# Designing a minibinder for a STAS domain

How do you cover exposed hydrophobic side chains when charges of both signs sit right beside them? That is the problem at this site on a STAS domain-containing protein from Sphingomonadaceae, where leucines and aromatic rings share a surface with aspartates and arginines.

Target sequence: MPRGARHTVTGILHLAPRGFELHVDGGGVWALDIMSWRRVRKLVGQRVTVVGTRSGFDLLDVHEMGLRHRLS

The starting binder, 75 residues long: SREAKEAFLKGFRRIPHSNLPPSEQRAAFRELLARLGNPELEEELFRIFERFLGDPGFNMVDAQEAMDRVMDRYL

Predicted structure:
């Protein structure tokens, strides 16, 4: 069972010096802790939806990430 | 082992988000390295961490990739 609040957020994926960040559509920034960093690096600059558990003030432990919602 | 590598890399990824000054980030990383028990590996990983702290163009993903390659040679 995940610890902390679960979040589903959408925004533009950035790679900053300290790591991946999600610049959220309504404003705000989440730092992302991602195990699959090789695959995720290829998504930088794209709009993605992230599912994760908050493990710090502005930090998400990422469980899922994909391009937009799975609408199709 | 593969599990030991993934645990180490997870520990590394959390240090940059700590908002600690660089000297304290180094200390935290040294604590993480001490768990490996291989001085030659620890020295190589520390040099990568030093580059990460000193060069904004060498980001956390670059550092993680370099550490992964180094650890694969020892594990």
């Amino acid at each position: 069972m995940p610890r902390g609040a679960r979040h589903t957020v959408t925004g533009i994926l950035h790679l900053a010096p300290r790591g991946f960040e999600l610049h959220v559509d309504g404003g705000g920034v989440w730092a992302l802790d991602i195990m699959s960093w090789r695959r995720v690096r290829k998504l930088v600059g794209q709009r993605v939806t992230v599912v994760g558990t908050r493990s710090g003030f502005d930090l998400l432990d990422v469980h899922e990430m994909g391009l937009r919602h799975r609408l199709s | 082992s593969r599990e030991a590598k993934e645990a180490f890399l997870k520990g590394f990824r959390r240090i940059p988000h700590s908002n600690l000054p660089p000297s304290e980030q180094r200390a935290a990383f040294r604590e993480l390295l001490a768990r490996l028990g291989n001085p030659e590996l620890e020295e190589e990983l520390f040099r990568i961490f030093e580059r990460f702290l000193g060069d904004p163009g060498f980001n956390m993903v670059d550092a993680q990739e370099a550490m992964d390659r180094v650890m694969d040679r020892y594990l």

All structures and binding changes here are computed, and none is confirmed by measurement. Residues belong to the binder unless I label them as the target's.

## Step 1: K10->Q/M60->I/Q64->P

This variant may well bind far less tightly than the starting design, by prediction. Originally, K10 pairs with target D33, M60 makes a backbone hydrogen bond with target P17, and Q64 rests against target W37. The variant cannot be placed reliably. Proline probably disrupts helix 4, though the other substitutions may contribute.

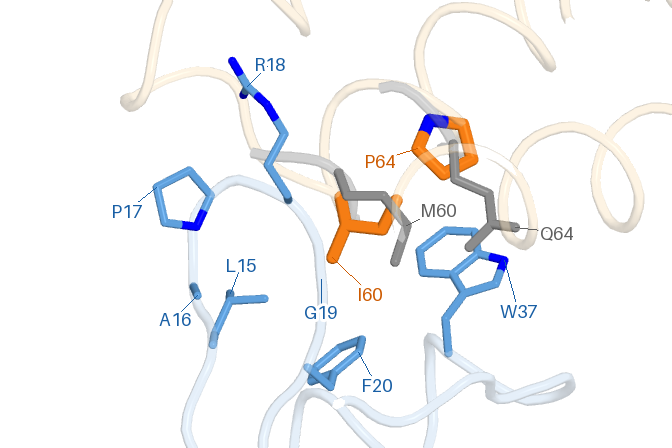
M60->I and Q64->P near target P17, R18 and W37, with old side chains gray, new ones orange and target residues blue. Throughout, dashed lines are the polar contacts of just the one model drawn; the description keeps to bonds found in a majority of the models.

## Step 2: R13->M/F52->L/D68->Y

One would expect weaker binding than with the starting design. M13 still touches target D33 and Y68 target W37, but the salt bridges from these positions to target D33 and R38 are gone. L52 also loses a faint contact with target P17. New packing on target M35 apparently fails to repay the lost charge pairing.

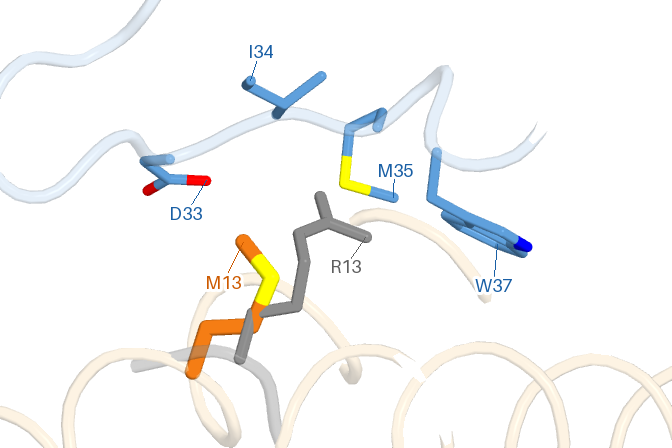
R13->M beside target D33, I34, M35 and W37.

## Step 3: R13->K/P56->F/Q64->Y/D68->E

Against the starting design, the prediction comes out far worse. R13 and D68 normally pair with target D33 and R38, Q64 meets target W37, and loop residue P56 grazes target P17. The charges are conserved, so shape may be the trouble, but there is no dependable model of the complex to check.

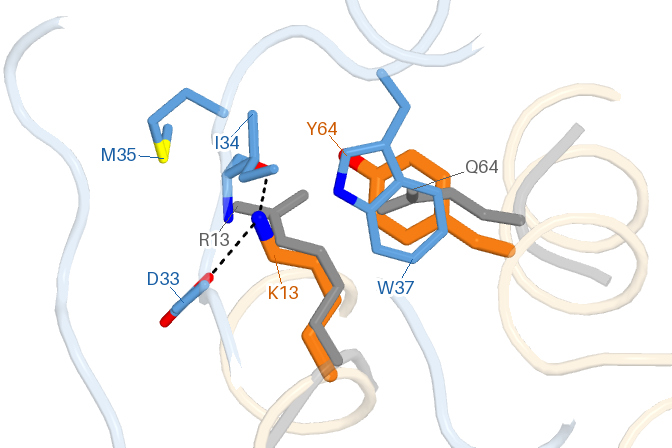
R13->K and Q64->Y near target D33, M35 and W37.

## Step 4: H17->L/E43->R/Q64->M

The modeled complex suggests tighter binding than at the start. On helix 1, H17 lies against target R18, A31 and L59, whereas L17 meets target D33 and L59. M64 keeps the contact with target W37 using a greasier side chain, and position 43 has no lasting target contact. Better hydrophobic packing is a reasonable guess, although E6 also gains a salt bridge to target R38 as E65 loses its own. All three substitutions carry forward.

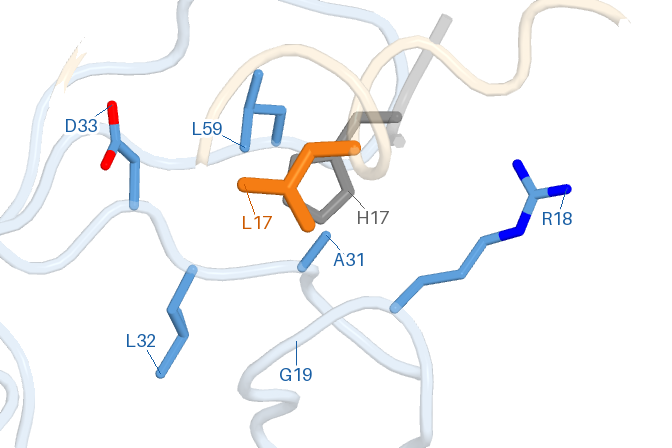
H17->L among target R18, A31, D33 and L59.

## Step 5: F49->Y/F58->M/N59->T

The predicted interface is less stable than that of the best design so far. Y49 stays off the target, M58 brushes target P17, and T59 covers target L15 and P17 as asparagine does. The cost may be indirect, since N19 loses a hydrogen bond to target R18 and M60 loses touch with target F20.

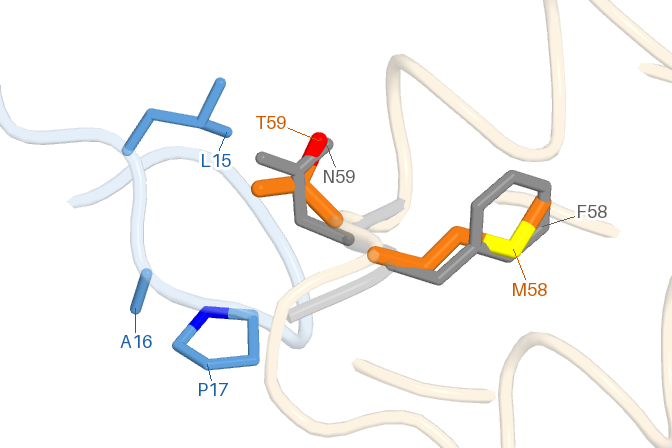
N59->T and F58->M beside target L15, A16 and P17.

## Step 6: Q25->E/A28->R/M60->S/M71->L

With these substitutions, the binder is predicted to hold the target more firmly than the step 4 design. S60 keeps the backbone bond to target P17 and trades some of methionine's packing for hydrogen bonds to the backbone of target R18 and G19. A small hydroxyl plausibly suits this loop's exposed peptide groups.

On helix 2, E25 gains a salt bridge to target R18, and elsewhere D62 picks up target R41. R28 and L71 make no persistent target contact. The credit cannot be divided, and all four carry forward.

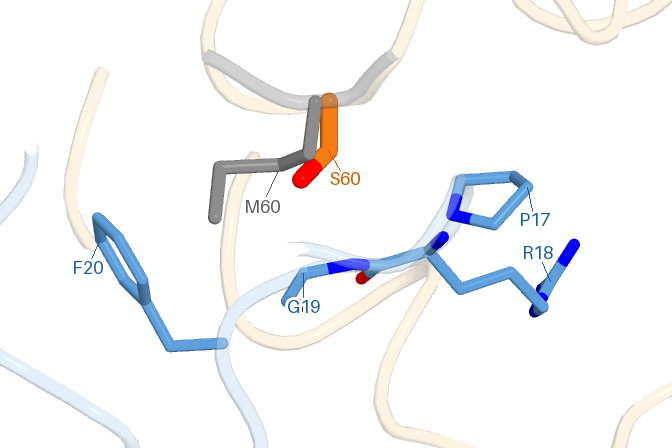
M60->S against target P17, R18, G19 and F20.

## Step 7: L9->Y/F52->L/V61->I

This variant may well bind far less tightly than the step 6 design, according to the model. Position 9 loses its light touch on target W37 and R38, and position 52 its touch on target R18. I61 meets the same target residues as valine: L15, F20, W37 and R41. Crowding is possible, but the contacts do not explain so large a drop.

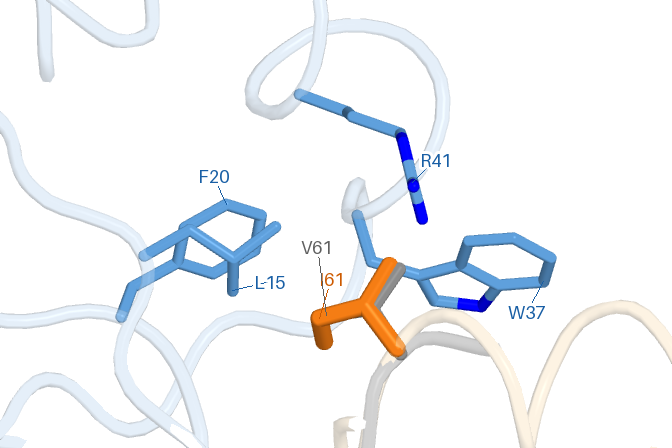
V61->I among target L15, F20, W37 and R41.

## Step 8: N59->D/E65->V/D68->N

Expect weaker binding than with the best design so far. V65 still touches target W37 but cannot pair with target R41, and N68 turns a salt bridge with target R38 into a hydrogen bond. D59 keeps its packing, yet neighboring S60 loses its bonds to target R18 and G19. Either set of polar losses could be responsible.

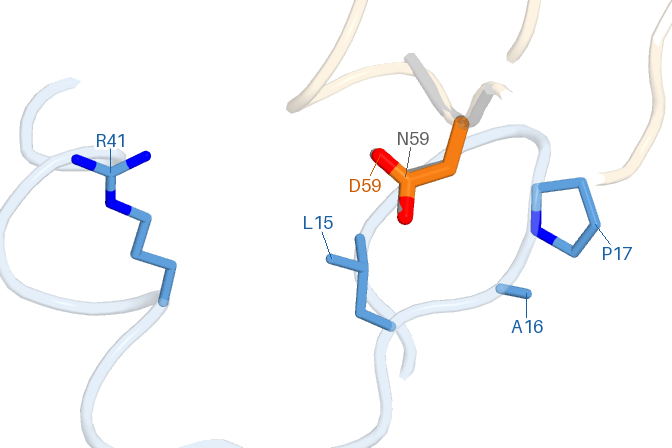
N59->D near target L15, P17 and R41.

## Step 9: E65->W

Against the step 6 design, the prediction comes out better. Glutamate here on helix 4 touches target W37 and pairs with target R41, while tryptophan lies against target W37 and R38. A broad indole suits both aromatic and arginine neighbors, which probably outweighs the lost salt bridge. K10 also pairs with target D33, and F52 settles against target R18. W65 carries forward.

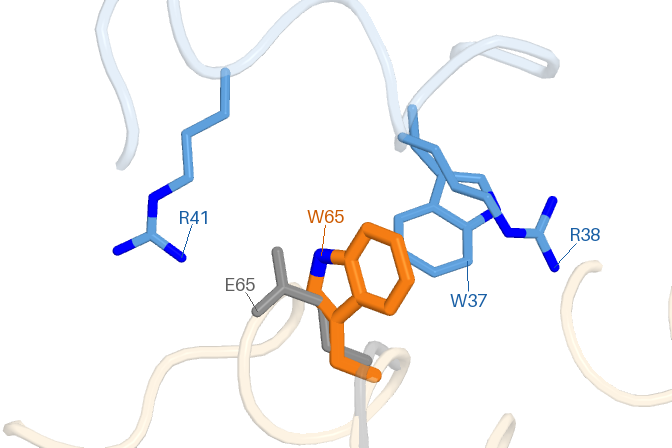
E65->W beside target W37, R38 and R41.

## Step 10: N19->R/N59->T/W65->E

The modeled complex suggests much looser binding than with the step 9 design. R19 gains a salt bridge to target D58, T59 keeps the existing loop contacts, and E65 swaps tryptophan's packing for pairing with target R41. Meanwhile E6 and K10 lose their salt bridges. Undoing step 9 likely accounts for part of the decline.

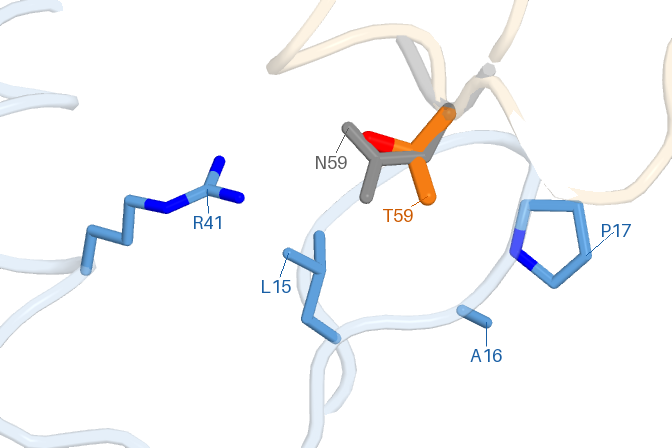
N59->T near target L15, P17 and R41.

## Step 11: K5->A/P16->A/N19->R

The computed interface is plausibly less stable than in the best design so far. On paper this is surprising: A5 removes a positive charge near target R38, and R19 again reaches target D58. The visible cost is at position 16, which stops packing against target R18. These contacts alone do not identify the cause.

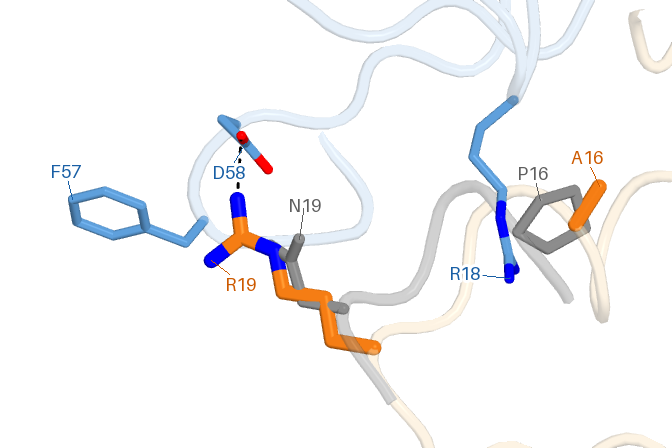
P16->A and N19->R near target R18, F57 and D58.

## Step 12: P16->A

With this substitution, the binder is predicted to hold on about as firmly as the step 9 design. Proline's packing on target R18 goes, as does L17's on target L59, but the backbone hydrogen bond to target R18 survives. That points to K5->A, N19->R or the combination as the problem in step 11. P16 stays.

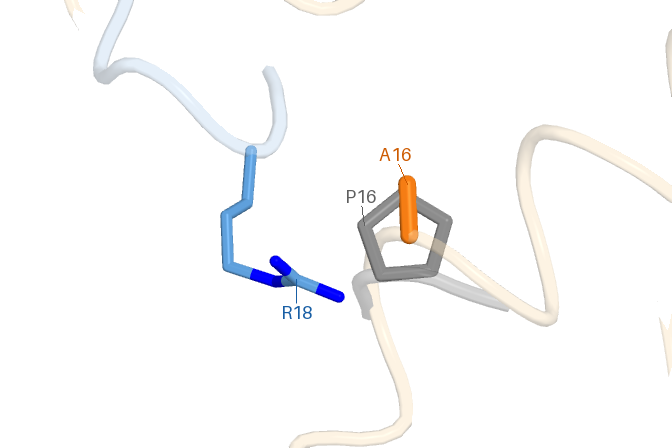
P16->A beside target R18.

## Step 13: R14->E

Taken alone, this substitution is predicted to make binding far weaker than in the best design so far. From helix 1, R14 bridges target D33 and D61 and hydrogen-bonds to target S55. Glutamate keeps none of this, presumably because the aspartates repel it. The binder shifts, and K10, F52 and V61 lose contacts too.

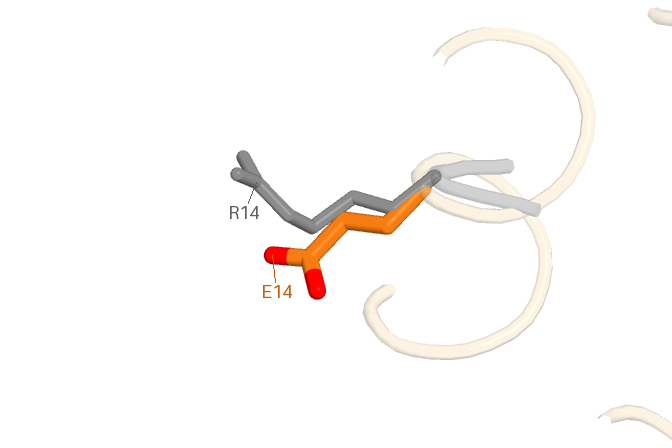
R14->E, with the old binder laid onto the new pose and no target residue close enough to draw.

## Step 14: F46->L

One would expect binding about as tight as with the step 9 design. Neither side chain at this helix 3 position engages the target steadily, which may explain the tolerance, even though F52 slips off target R18 and V61 off target W37. F46 stays.

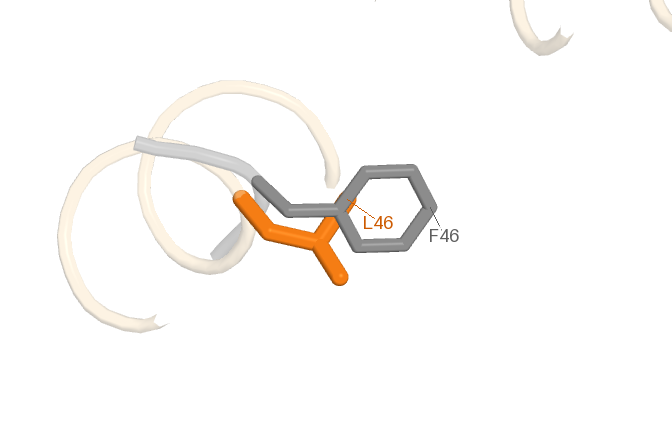
F46->L, with no target residue close enough to draw.

## Step 15: F52->I

Against the best design so far, the prediction is far worse. The ring on helix 3 lies against target R18, while isoleucine has no stable target contact. K10 also loses target D33, and V61 target W37. Since step 14 loses the ring's contact at no clear cost, F52 may also support the binder's own shape in a way a branched aliphatic side chain cannot.

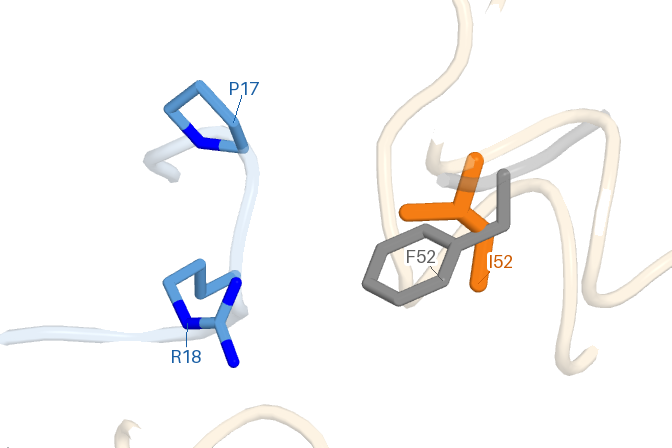
F52->I near target P17 and R18.

## Step 16: L9->F/R13->A/P56->S/D62->R

Modeling suggests much looser binding than with the step 9 design, and yields no trustworthy arrangement. L9 and P56 only skim the target, but R13 and D62 pair with target D33 and R41. Removing one charge and reversing the other is the likeliest cause, though neither is tested alone.

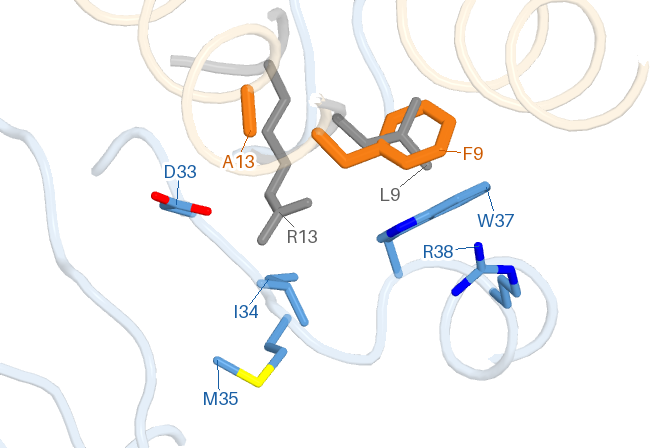
R13->A and L9->F laid onto the earlier design's pose, near target D33, M35, W37 and R38.

## Step 17: P16->A/F46->L/W65->E

The predicted interface is less stable than in the best design so far. A16 keeps its backbone bond and L46 stays off the target. E65 touches target W37 and regains target R41 but gives up target R38, while E6, K10 and R14 lose polar contacts. Because the first two substitutions are roughly neutral individually, losing tryptophan is the probable cause.

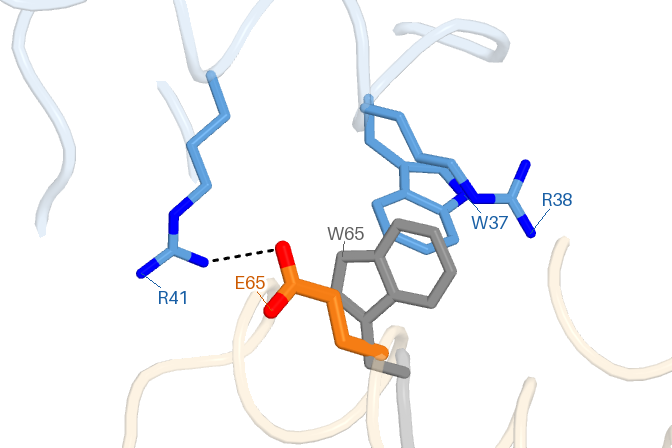
W65->E beside target W37, R38 and R41.

## What this target wants from a binder

The best design overall is that of step 9, predicted to bind far better than the start. It carries H17->L/Q25->E/A28->R/E43->R/M60->S/Q64->M/E65->W/M71->L.

Final sequence: SREAKEAFLKGFRRIPLSNLPPSEERARFRELLARLGNPELERELFRIFERFLGDPGFNSVDAMWAMDRVLDRYL

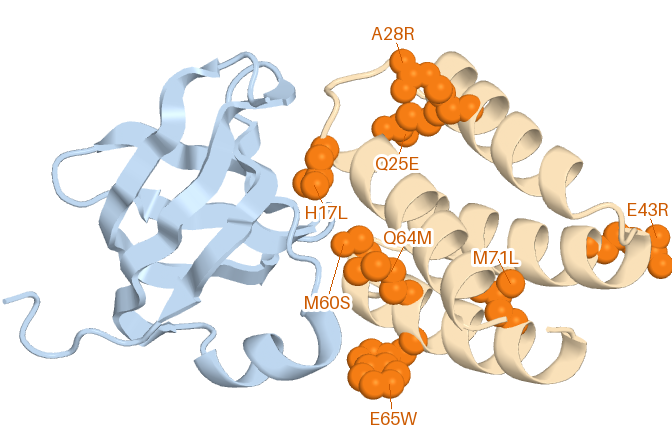
The final complex, with the target pale blue, the binder pale orange and side chains that differ from the start as orange spheres.

The predictions favor positive charge on helix 1 facing the target's acidic strands: R14 at target D33 and D61, supported by K10 and R13, with L17 packing nearby. On helix 4 they favor hydrophobic V61, M64 and W65 around target W37. At the target's P17–R18 loop, they favor aromatic F52, N59 and a small hydrogen-bonding S60. Acidic E6, E25, D62 and D68 answer the target's arginines.

The evidence is cleanest for R14, F52 and W65, each tested alone; the other preferences rest on contacts and grouped substitutions. Positions 16 and 46 tolerate alanine and leucine, respectively.

The predictions argue against acid at position 14, aliphatic replacements for F52 and, less directly, proline within helix 4 or stripping several charge pairs at once. Nor do they reward every salt bridge: at position 65, they prefer a large aromatic ring.